# A minibinder for 3-isopropylmalate/(R)-2-methylmalate dehydratase

Our target is the small subunit of 3-isopropylmalate/(R)-2-methylmalate dehydratase from Alphaproteobacteria.

Here is its sequence: MIKGRAWVFGHDLNTDVMMPGDVLYGTEAVQTKALFRDLRPNWVDQVAAGDIVVAGRDFGLGSSRPAARSFVNVGVSLVIAESLNALFFRGCVSYGLVAMNCPGILDLCCEGDVLRADPASGRVENLLSGKTLKGHAVPANLLETMQAGGTLPLLEAQGLISPPKL

And here is our starting binder: QSEIEEIEDELLKKYADNPKKQEGVRQLFRVFFKHPDPEFQLDAAYSIGDRYELDDDIVEKVEEFIEERMQ

Every structure and outcome we discuss is a computed prediction, untested by experiment.

## The binder's second and third helices

Our first step makes two swaps in the binder's third helix, I48A and R51D. We can't say what the old residues touch, because the starting design, our parent sequence, has no reliable placement on the target. The variant is predicted to be less able to bind. It has no reliable placement either, so contacts can't tell us whether the smaller side chain or the reversed charge matters.

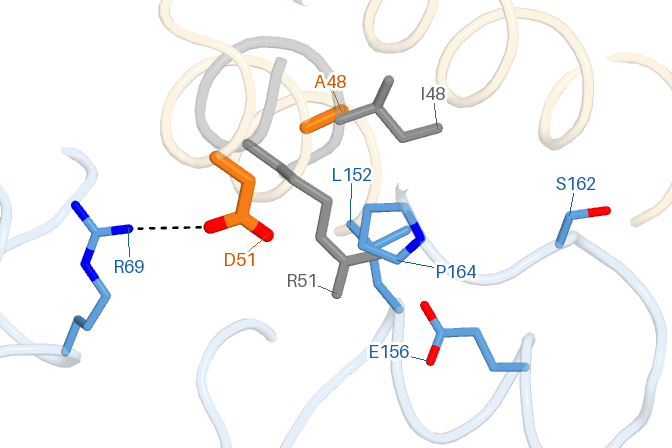
I48A and R51D, with old side chains in gray, new ones in orange, and target residues including R69, L152 and E156 in blue. Throughout, dashed lines are the polar contacts of just the one model drawn; the description keeps to bonds found in a majority of the models.

Next, A44N puts a polar amide in place of a third-helix methyl group whose partners are unknown. As far as predicted binding goes, the swap is detrimental. The pose stays uncertain, and so does the reason.

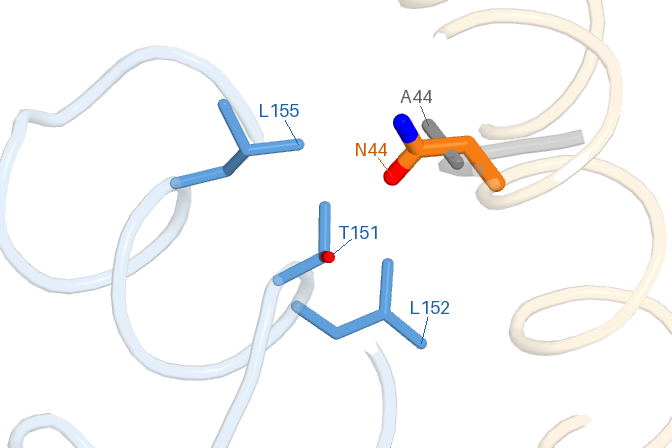
A44N with target residues T151, L152 and L155.

Over in the second helix, Q27W exchanges a glutamine, again without known contacts, for a bulky aromatic. The computed strength of binding shrinks. The extra hydrophobic surface brings no definite interface with it.

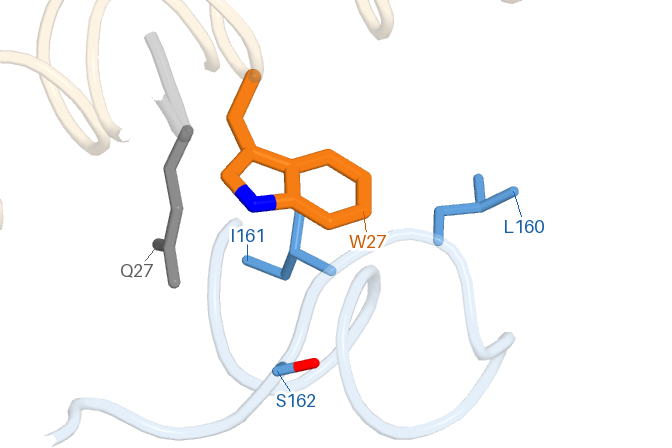
Q27W with target residues L160, I161 and S162.

Back at the third-helix alanine, we have a gentler change, A44S. Adding it should make binding weaker. Both polar replacements lose, perhaps because alanine favors a helix more than either does, though we have no contacts to judge by.

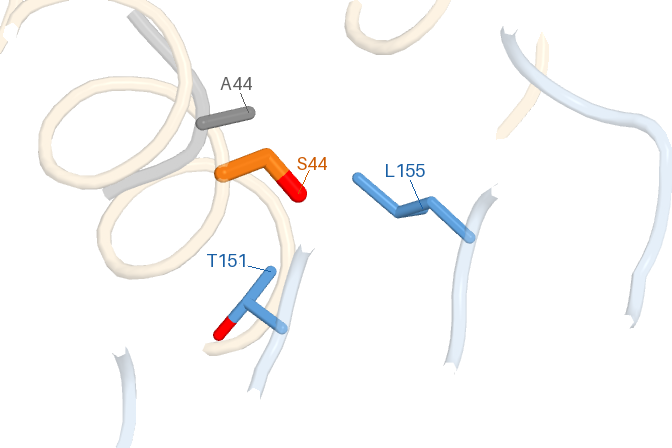
A44S with target residues T151 and L155.

## Charged and hydrophobic positions along the third helix

Still on our unplaced parent sequence, D43E lengthens an acid while I48T makes a hydrophobic position smaller and more polar. Upon these swaps, the complex is expected to form less readily. No clear pose emerges, and we can't separate their effects.

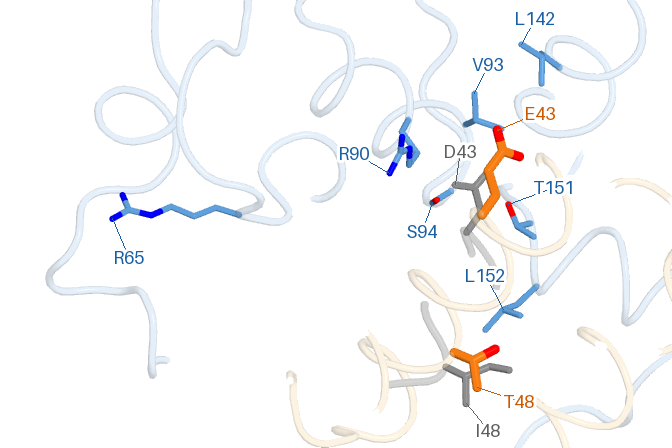
D43E and I48T with target residues including R65, S94, T151 and L152.

Now D43F and D50F turn two aspartates on this helix into phenylalanines. The pair is predicted to leave the binder less able to bind. Trading two charges for two rings still doesn't settle it on the target.

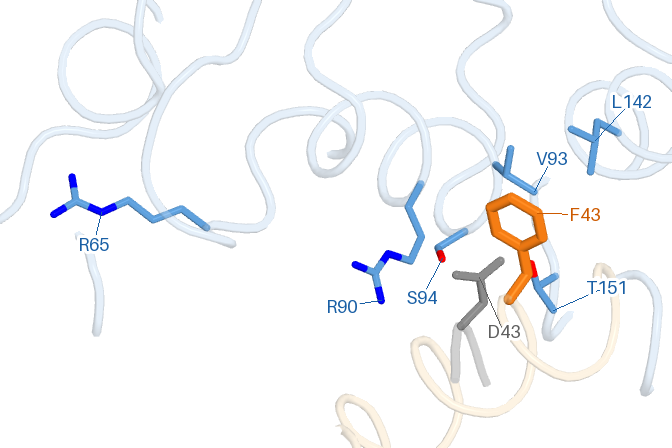
D43F with target residues including R65, R90, S94 and T151.

The following step combines F40H, a more polar ring early in the helix, with R51W, a large aromatic replacing a positive charge three turns later. For modelled binding, this is detrimental. Again, there are no dependable contacts to explain it.

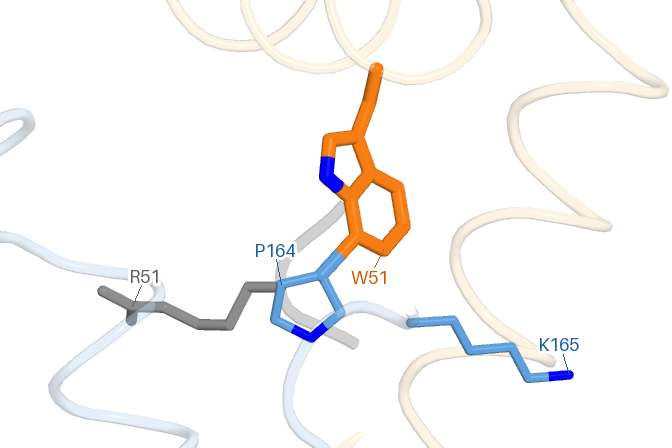
R51W, with the old binder laid onto the new pose, and target residues P164 and K165.

What about S47I with R51M? Here a small hydroxyl and a charged side chain, neither with assigned partners, both become hydrophobic. The predicted strength of binding falls. The binder remains unplaced, and either swap could be responsible.

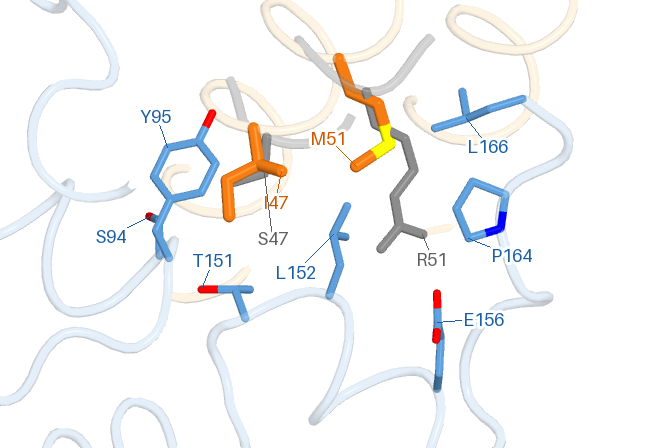
S47I and R51M with target residues including Y95, L152, E156 and P164.

Then we have F40Y, which adds a hydroxyl to the ring, and D43Q, which replaces an acid with a neutral amide. Adding these should weaken binding. With no trustworthy pose before or after, the cause stays open.

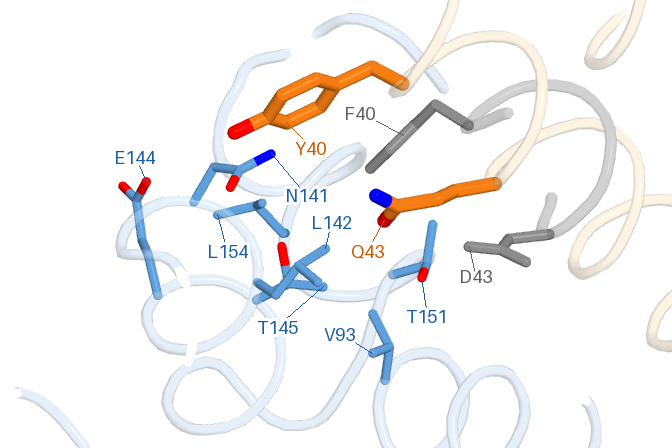
F40Y and D43Q with target residues including V93, L142, T151 and L154.

## Binder positions 30 to 31 and 47 to 51

In the second helix, R30F replaces a flexible, charged side chain of unknown contacts with a nonpolar ring. The complex is predicted to form less readily. As at binder position 27, an aromatic fails to define an interface.

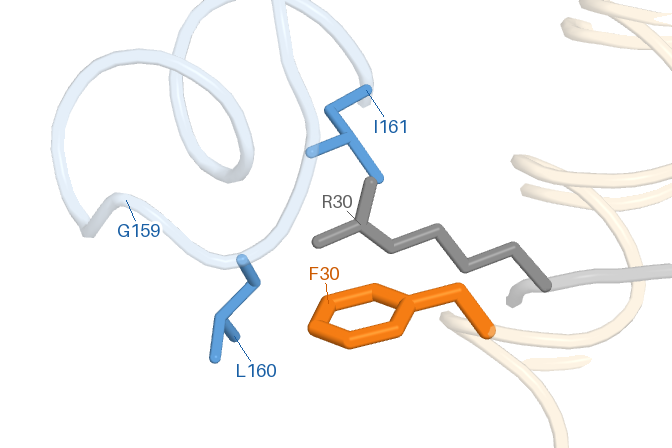
R30F with target residues G159, L160 and I161.

D50N, in the third helix, removes a charge while roughly preserving shape. This variant is expected to be less able to bind. Since the swap comes alone, we might infer that the acid is useful, but the uncertain pose identifies no partner.

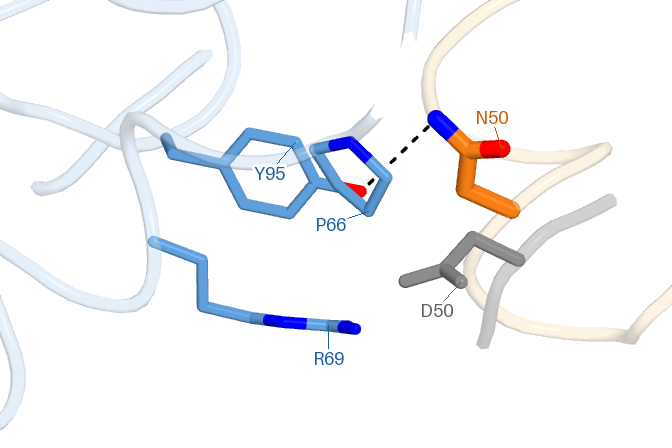
D50N with target residues P66, R69 and Y95.

Nearby, I48H introduces a polar ring, and R51K keeps a positive charge on a different side chain. As far as computed binding goes, the combination is detrimental. Neither the old residues nor the new have contacts we can interpret.

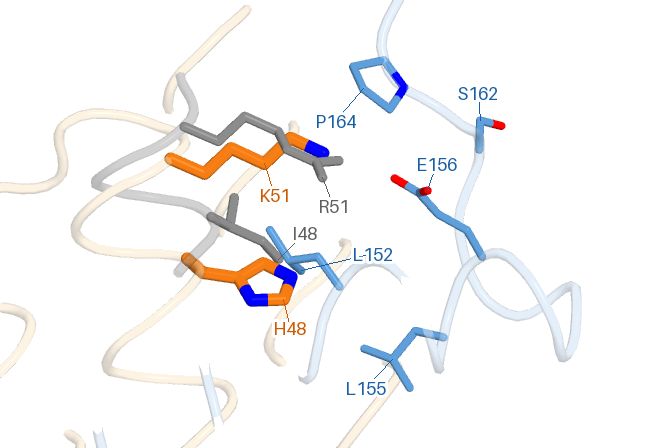
I48H and R51K with target residues including L152, E156 and P164.

Now take that isoleucine alone, with I48M. The predicted strength of binding holds about level, and we keep the parent sequence. The pose is still unresolved, but methionine may be tolerated because it preserves hydrophobic bulk.

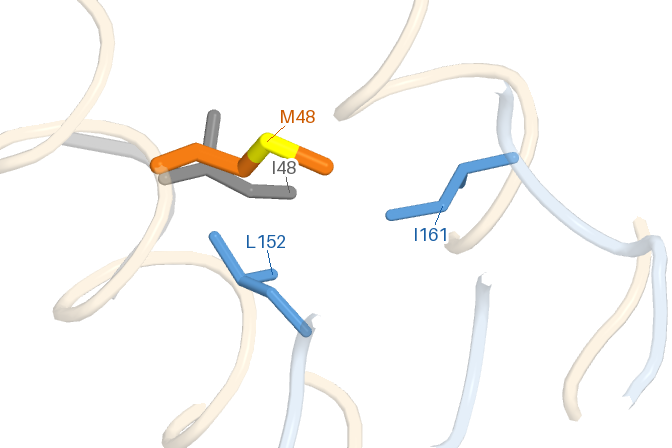
I48M with target residues L152 and I161.

V31I adds a single carbon to a second-helix valine whose partners we can't assign. This swap should make binding weaker. Even a conservative change can cost something, although no reliable contacts show why.

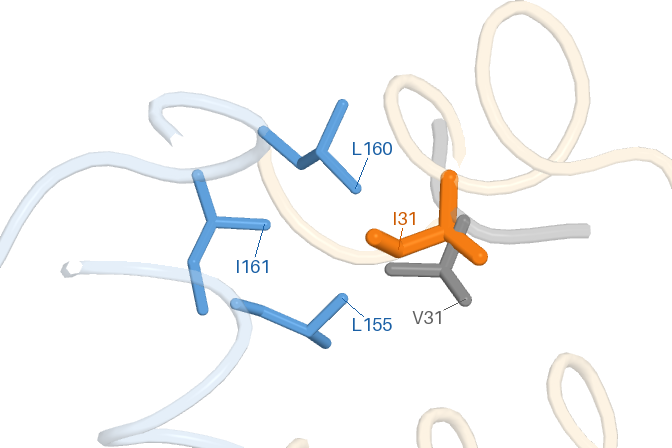
V31I with target residues L155, L160 and I161.

S47L replaces the third-helix serine, also without assigned partners, with leucine. Upon this swap, the complex is predicted to form far more readily, and the variant becomes our parent sequence.

Now we have a definite pose. The binder's L47 nestles against target residues S94, Y95, T151 and L152, spanning two helical segments. Leucine probably supplies a nonpolar anchor that serine is too small and polar to provide, and it also suits a helix well. You'll remember that isoleucine here loses. Its branching close to the backbone may fit poorly, but it comes paired with R51M, so we lack a clean comparison.

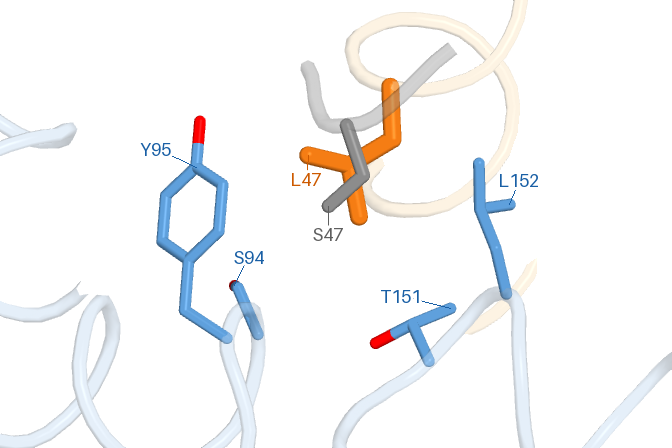
S47L with target residues S94, Y95, T151 and L152.

With L47 in place, D50E lengthens a third-helix aspartate that only grazes the target's R69. The variant is predicted to be about equally able to bind, so D50 stays. The glutamate makes a salt bridge to target R69 and a hydrogen bond to target Y95. Why no gain? Possibly the cost of shedding water and ordering a longer side chain cancels the benefit.

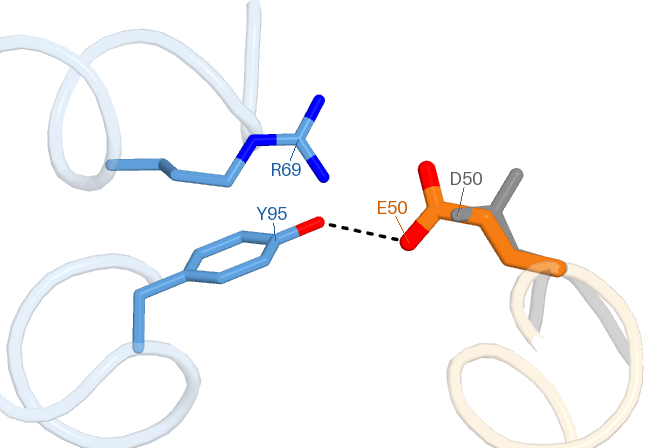
D50E with target residues R69 and Y95.

## The third helix on either side of L47

Next come F40I and Y46F. In the parent sequence, F40 rests against target T151, L154 and L155, while Y46 lies against target R65. For predicted binding, the pair is beneficial, and we carry both swaps forward.

Of those target partners, I40 keeps only L155, and F46 still leans on R65. So the contacts don't readily explain the gain. A smaller residue at binder position 40 may let the helix seat better, or position 46 may do better without its hydroxyl. Neither swap is tested alone, so neither gets the credit.

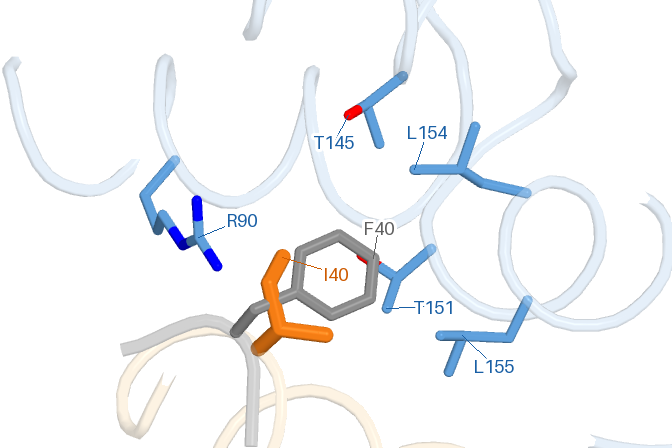
F40I with target residues including T151, L154 and L155.

Further along the helix, we have R51V and Y52M. The binder's R51 lies across target L152 and P164 and forms a salt bridge with E156, while its Y52 just brushes target S162, P163 and P164. The computed strength of binding drops sharply, and the parent sequence stands.

V51 retains only target P164, and M52 finds no lasting partner. The binder's I48 also loses its contact with target L152, so the disruption spreads. Valine probably lacks both the reach and the charge that make arginine useful here, although losing the tyrosine may contribute too.

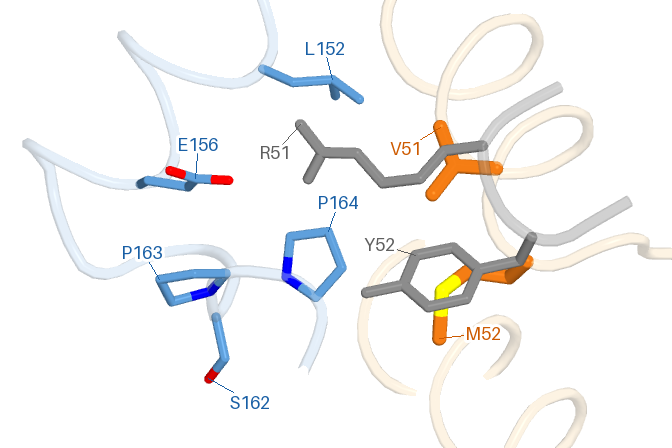
R51V and Y52M with target residues L152, E156, S162, P163 and P164.

## The whole interface

Our best design carries S47L, F40I and Y46F. It has a confidently modelled interface and is predicted to bind far better than the start.

Here is its sequence: QSEIEEIEDELLKKYADNPKKQEGVRQLFRVFFKHPDPEIQLDAAFLIGDRYELDDDIVEKVEEFIEERMQ

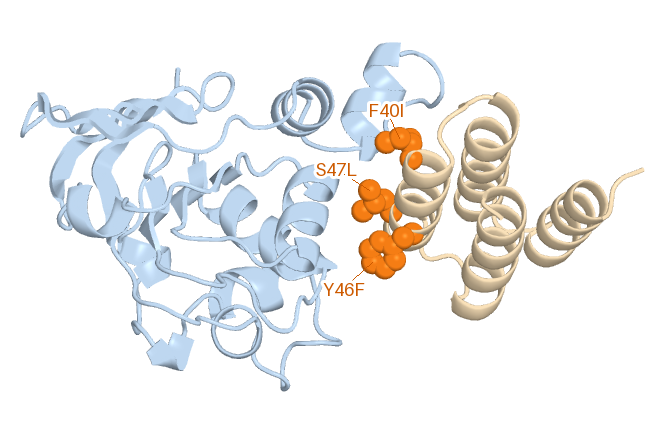
The final complex, with the target pale blue, the binder pale orange, and the side chains changed by F40I, Y46F and S47L as orange spheres.

So what does this target want? Above all, the predictions favor leucine at binder position 47, which in this complex sits against target Y95, T151 and L152. Around it they favor hydrophobic side chains: I48 against target L152, and, as a pair, I40 against target L155 and F46 against target R65.

Charged binder residues border that patch. D43 pairs with target R65 and hydrogen bonds to S94 and T151. D50 now forms a salt bridge to target R69, and R51 pairs with target E156 while covering L152 and P164.

The binder's second helix and the loop after it hold the neighboring surface. V31 meets target L155, and R30, K34 and H35 gather around target L160, with R30 hydrogen bonding to its backbone. Q27 touches target I161 and hydrogen bonds to the backbone of S162.

On the binder, the predictions discourage aromatics at 27 and 30, isoleucine at 31, polar residues at 44 and removing the charge at 50, though those comparisons come from designs without a settled pose. Once there is a pose, the clearest warning is against replacing R51 and Y52 together with smaller, nonpolar residues. What the predictions favor is a leucine-centered hydrophobic patch, with acids facing the target's arginines and a long, positive side chain reaching its E156.